# Minibinder variants against the Marinobacterium AMMECR1 domain-containing protein

Target: MSFSNQLLGEVHELARQSLLASFGRAVEPDEPKALEAPGCCFVTLTKHGALRGCIGSLEPHRSLARDVIENSRSAAFSDPRFPVLGESELGDLEIEVSILGPHREIRIASEQELLEALEPGIDGLVLVFEGRRATFLPSVWEQLAEPVDFLQALKRKAGLPEQFWSEDMRWYRYGVQRVGGWLIARG

Starting binder: VTKHEFDILFDDYFDAVFLYSLKNKKAKALFEETSAVYKAQGGKITPEQVRAFYDRLQEIKAQ

Predicted complex (target, then binder):
Amino acid sequence: MSFSNQLLGEVHELARQSLLASFGRAVEPDEPKALEAPGCCFVTLTKHGALRGCIGSLEPHRSLARDVIENSRSAAFSDPRFPVLGESELGDLEIEVSILGPHREIRIASEQELLEALEPGIDGLVLVFEGRRATFLPSVWEQLAEPVDFLQALKRKAGLPEQFWSEDMRWYRYGVQRVGGWLIARG
Amino acid sequence: VTKHEFDILFDDYFDAVFLYSLKNKKAKALFEETSAVYKAQGGKITPEQVRAFYDRLQEIKAQ
Repeated sequence: MSFSNQLLGEVHELARQSLLASFGRAVEPDEPKALEAPGCCFVTLTKHGALRGCIGSLEPHRSLARDVIENSRSAAFSDPRFPVLGESELGDLEIEVSILGPHREIRIASEQELLEALEPGIDGLVLVFEGRRATFLPSVWEQLAEPVDFLQALKRKAGLPEQFWSEDMRWYRYGVQRVGGWLIARG
Repeated sequence: VTKHEFDILFDDYFDAVFLYSLKNKKAKALFEETSAVYKAQGGKITPEQVRAFYDRLQEIKAQ
């Protein structure tokens, strides 16, 4: 997964325009052709450094462009943890889009090989075992910087003992690219 | 909120309380309660429950 800085800028602009259009401050955006392929993202709104809304998609089910538009609006207006976004808040918001890359299976013969393969700060990780499924986003590395801690915690999230290992476990990695900035330019 | 959007919202909360539970006994109790409710409801949770659990997590973090 490799979005250029130009394409990432287009993603951020699309998210910004989607929210501004909802308040009548911009024209309803069209879907850019560069973003028409299926994809998924989540959109994070922060206000004064604190979470203000975060909604996204776990898997592709529409164009990436549509997913950005709809998740931007859902983060603003449909996150039950927060009140509906008001126009008076717009000047204080940062908006970030996190684009999820495809899951790719990690082919390894042992837990040690998995630990050596993981890239701290980069990999999202999915564990599948006998109907159990657990996922960590790459941001979890900020709290669990060591591969052994990251892996043990994911097993615990899946309801497995920290030391558990089976050749029947399936492991997938995925990447996330982020772009963010002020909703309204400062200055 | 669509089913896809709601599922990621709950996963975000669930990860937040899970990660904090590794460092905080009150958060561990909240994580266990959240997990039990989720299982008892057949892998479902309502938006009202998500808000209530989120508020409780913020209270624990403010201590």

All structures and binding effects here are computed, so experiments could tell a different story.

## L9A

L9, on the binder's first helix, rests against target I55, D79, P80 and R81. With alanine there, computed binding goes up sharply, and this design becomes the reference. A9 touches only P80, but binder H4 gains a hydrogen bond to the target's G56 backbone, and E5 settles against target S74 and S78. The smaller side chain probably lets this end of the helix seat better.

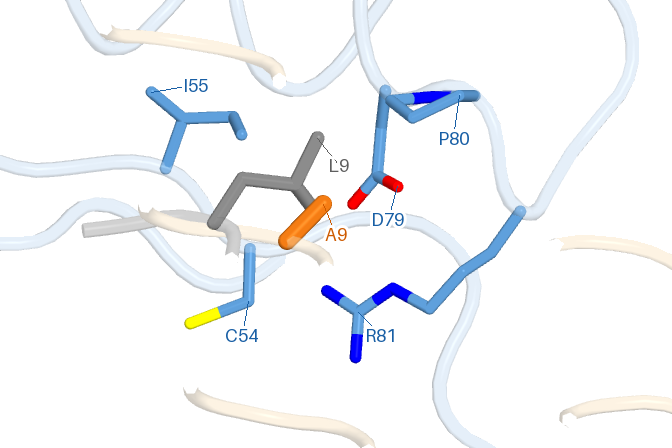
L9A, with the old side chain gray, the new one orange, and target I55, D79, P80 and R81 blue. These views use one predicted model apiece and draw its polar contacts as dashes; the description keeps to bonds found in a majority of the models.

## A9V

Valine replaces the alanine that touches target P80. The design is predicted to bind much more weakly. V9 reaches R81 too, but the contacts just gained by binder H4 and E5 disappear, suggesting that even modest bulk unseats the helix.

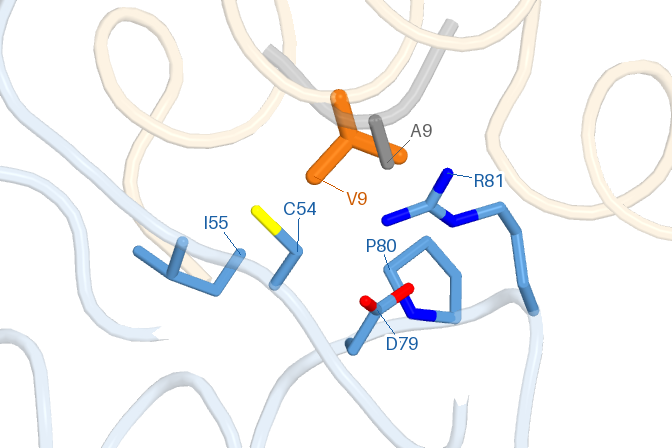
A9V beside target I55, P80 and R81.

## V1L and K23N

Binder V1 lies against target S78, while K23 grazes Q143. Swapping both sends computed binding far down. Neither new residue holds a steady contact, and binder E5 loses S78. Looser packing around that serine may matter, though either swap could be responsible.

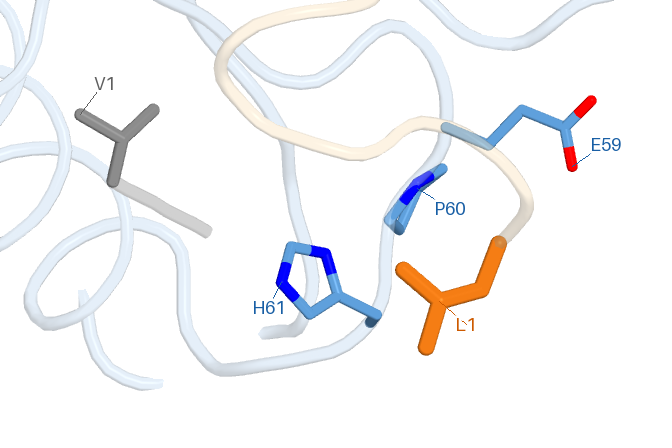
V1L, with the old binder overlaid on the new pose, near target E59, P60 and H61.

## L19Y

Binder L19 nestles among target V140, Q143 and L144. With tyrosine, predicted binding is far weaker. No reliable pose emerges, so the new contacts are unknown. A large ring with a polar tip may fit this mostly greasy patch poorly.

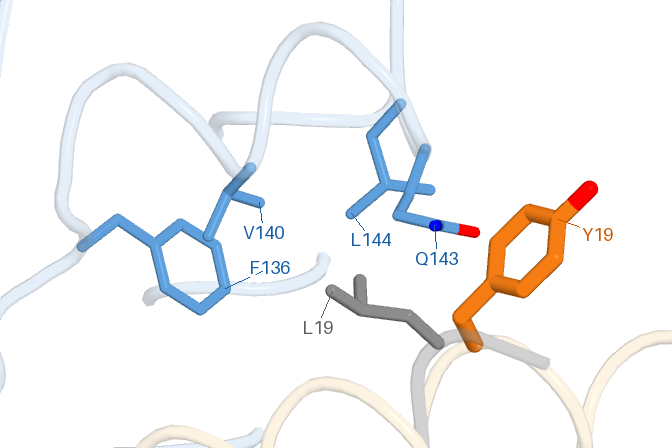
L19Y with target F136, V140, Q143 and L144.

## A9Y

This swap puts an aromatic ring where A9 meets target P80. Computed binding drops steeply. Y9 adds contact with target I55, but binder H4 and E5 lose the same contacts as with valine, again pointing to limited room.

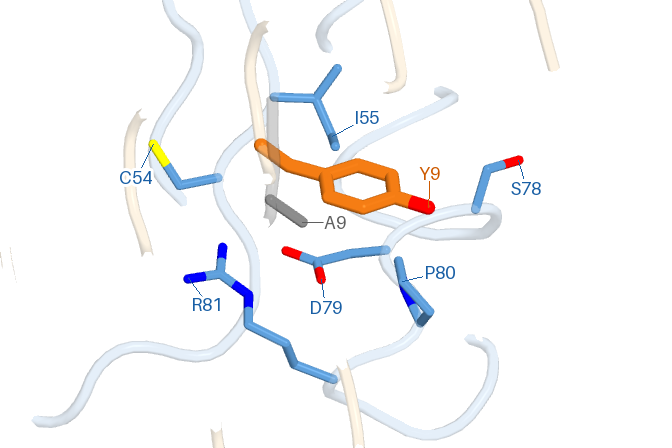
A9Y near target I55, S78 and P80.

## F18L and S35E

Binder F18 leans on target A153 and R156, while S35, on the second helix, has no lasting partner. The pair is predicted to bind more tightly, and both swaps join L9A in the reference.

L18 contacts target F136, R156 and K157, and E35 forms a salt bridge with R156. Binder D11 also pairs with K157. Arginine and lysine offer greasy stems and positive tips, so a leucine plus an acid plausibly suits them, though the credit cannot be divided.

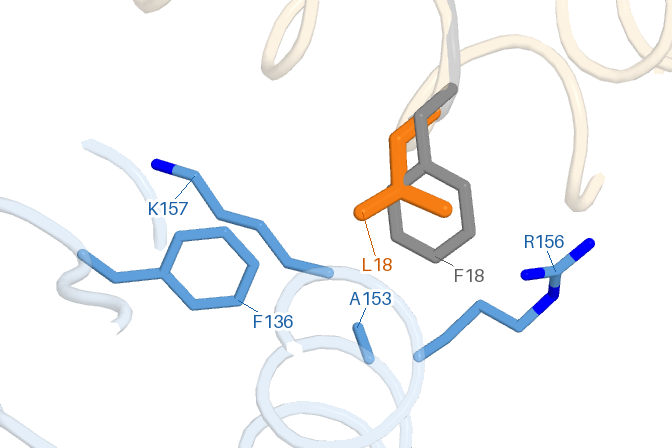
F18L among target F136, A153, R156 and K157.

## A9H and E35Y

In the reference, A9 touches target P80 and E35 pairs with R156. Computed binding goes down with these swaps. The pose shifts: H9 only brushes target C54 and I55, while Y35 touches G159 and hydrogen-bonds to the A158 backbone. Both crowding at position 9 and the lost salt bridge could contribute.

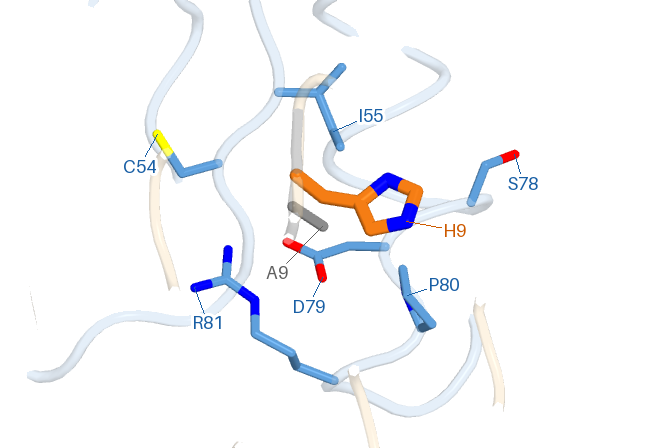
A9H beside target C54, I55 and P80.

## E5L and R51E

Binder E5 contacts target I55, S74 and S78, with a hydrogen bond to S74, and R51 lies against R81. Predicted binding holds about level, so the reference stays. L5 keeps only S74, and E51 skims P80. Binder V50 picks up P80, but the contacts don't really explain why the losses cost so little.

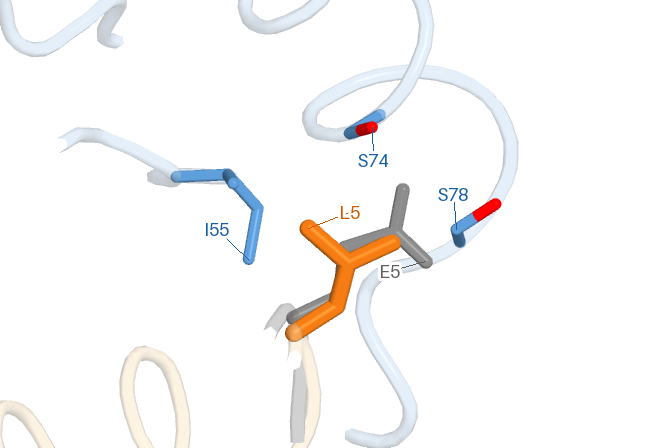
E5L with target I55, S74 and S78.

## P47L

P47, on the binder's third helix, just reaches target P80. Leucine leaves computed binding essentially unchanged and is not kept. It sits more fully against P80, a contact that apparently adds little.

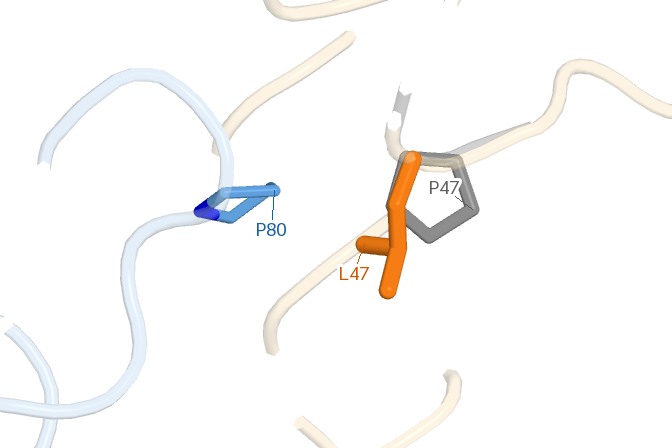
P47L next to target P80.

## D11Y and Y54Q

Binder D11 pairs with target K157, and Y54 rests on target L51, R81 and F82. The design is predicted to bind about as tightly as the reference, and neither swap carries forward. Y11 has no stable partner, and binder E35 loses its salt bridge. Q54 retains R81 and F82 and adds a hydrogen bond to R81, perhaps offsetting those losses.

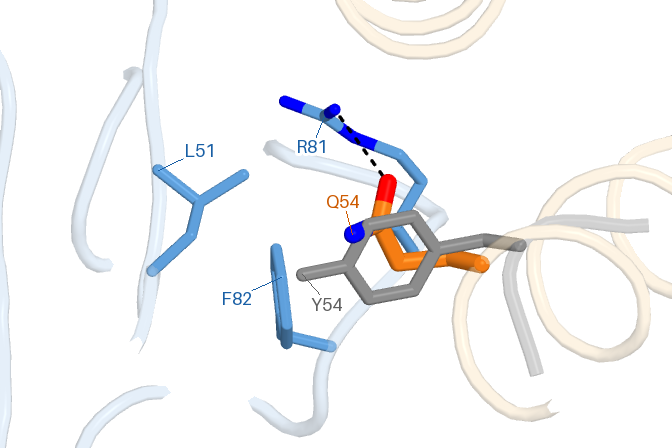
Y54Q against target L51, R81 and F82.

## D15T and V50L

Binder D15 touches target F136 and forms a salt bridge with K157, while V50 contacts R81. Computed binding goes up, and the reference takes both swaps.

T15 keeps F136 and hydrogen-bonds to K157, and L50 spans P80 and R81. Threonine may be easier to bury beside an aromatic ring than a charged aspartate, while leucine covers more of the target loop. Either could account for the gain.

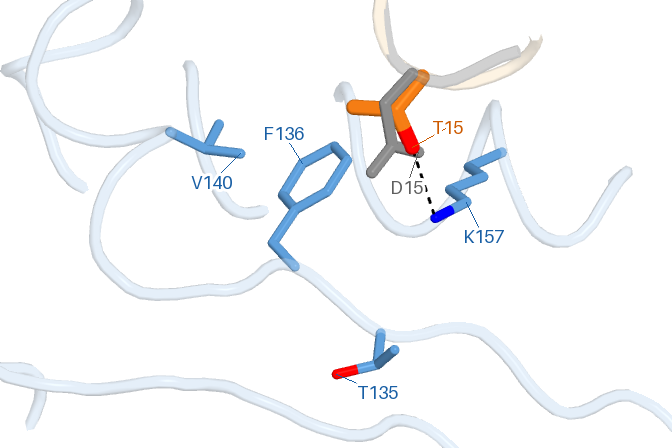
D15T near target F136, V140 and K157.

## E5P and L18R

Binder E5 hydrogen-bonds to target S74, and L18 lies along R156 and K157. Together these swaps weaken predicted binding greatly. P5 keeps the packing but loses the hydrogen bond, and R18 brings positive charge close to R156. Repulsion is a likely cause, and proline may also strain the helix.

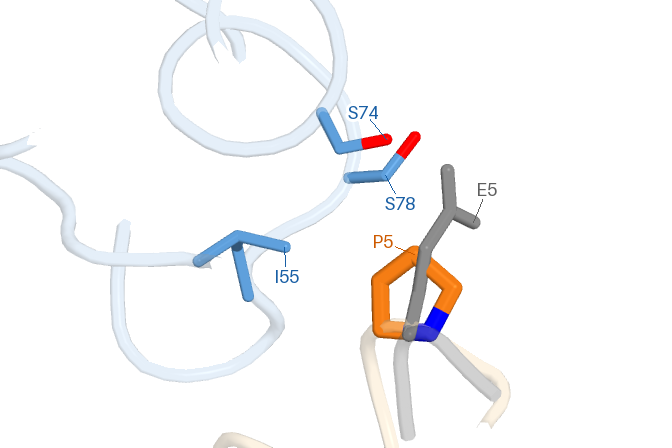
E5P beside target I55, S74 and S78.

## D12W and L19K

Binder D12 forms a salt bridge with target R81, and L19 contacts V140, Q143 and L144. Computed binding falls a long way. The binder shifts, with W12 touching Q143 and making a backbone hydrogen bond there, while K19 hardly reaches that residue. Removing a charge pair and putting lysine on a greasy patch could each hurt.

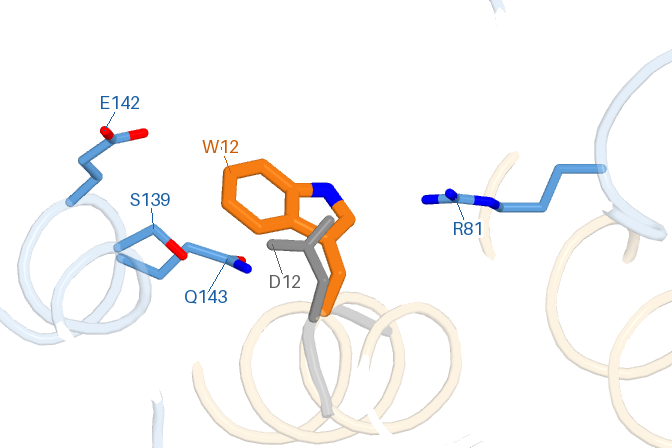
D12W, with the old binder overlaid on the new pose, and target R81 and Q143.

## I8Q and L18F

Binder I8 sits against target F42, I55 and L58, and L18 against R156 and K157. This design is predicted to bind more weakly. Q8 makes only glancing contacts, as might be expected of a polar group on a hydrophobic surface. F18 adds target A153, but binder F31 and E35 lose R156, so the cost may come from either site.

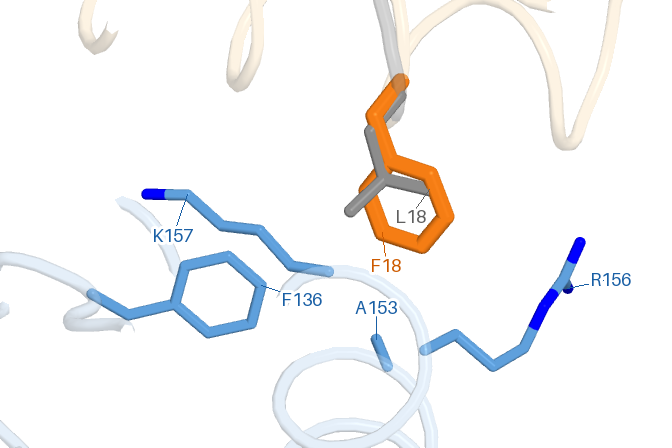
L18F among target F136, A153, R156 and K157.

## E5H and T15F

Binder E5 hydrogen-bonds to target S74, while T15 touches F136 and hydrogen-bonds to K157. The result is a large drop in computed binding. Both hydrogen bonds vanish, although H5 still touches I55 and S78. F15 spreads onto target V140, Q143 and L144, and binder L19 loses V140, so the ring may compete for the leucine's space.

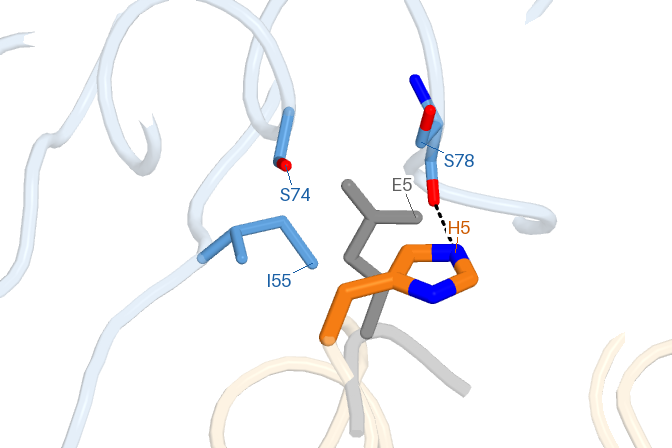
E5H with target I55, S74 and S78.

## R51V and Y54Q

Binder R51 and Y54 both contact target R81 and F82, and R51 hydrogen-bonds to the R81 backbone. Computed binding barely moves, leaving the reference in place. V51 keeps only its packing against R81, while Q54 holds both partners and adds a hydrogen bond to R81, possibly compensating.

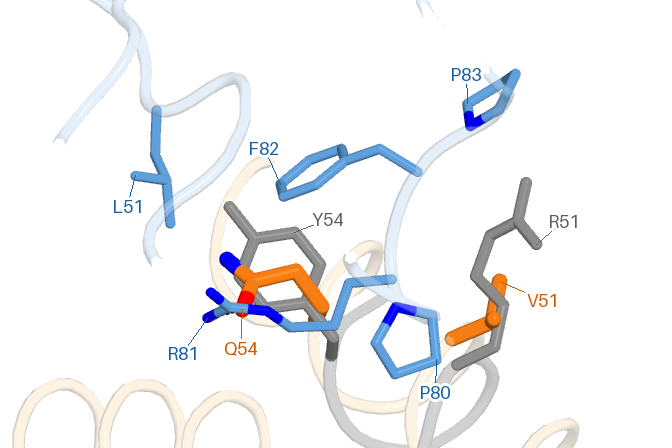
R51V and Y54Q near target P80, R81 and F82.

## L9A, D15T, F18L, S35E and V50L together

The best design carries these swaps. It has a confidently modelled interface and is predicted to bind far more tightly than the start.

Final binder: VTKHEFDIAFDDYFTAVLLYSLKNKKAKALFEETEAVYKAQGGKITPEQLRAFYDRLQEIKAQ

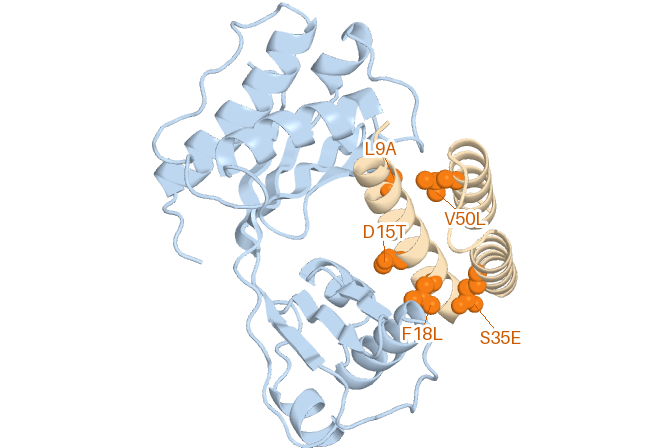
The final complex, with the target pale blue, the binder pale orange, and side chains that differ from the start as orange spheres.

## What this target wants

The predictions favor an interface carried mainly by the binder's first helix. That means alanine at 9 facing target P80, and aliphatic residues at 8 (against F42, I55 and L58) and 19 (against V140, Q143 and L144). Around target R156 and K157, they favor leucine at 18 with glutamate at 35. Threonine at 15, between target F136 and K157, is favored together with leucine at 50, on P80 and R81. The best design also keeps D12 paired with target R81. Among these positions, only 9 and 19 are tested alone, so the other preferences are less certain.

Binder positions 11, 47, 51 and 54 look tolerant, and 5 accepts leucine in the pair tried. The predictions argue against anything larger than alanine at 9 and against tyrosine at 19. More tentatively, they disfavor positive charge at 18 or 19, a polar residue at 8, large rings at 12 or 15, proline at 5, and combining V1L with K23N.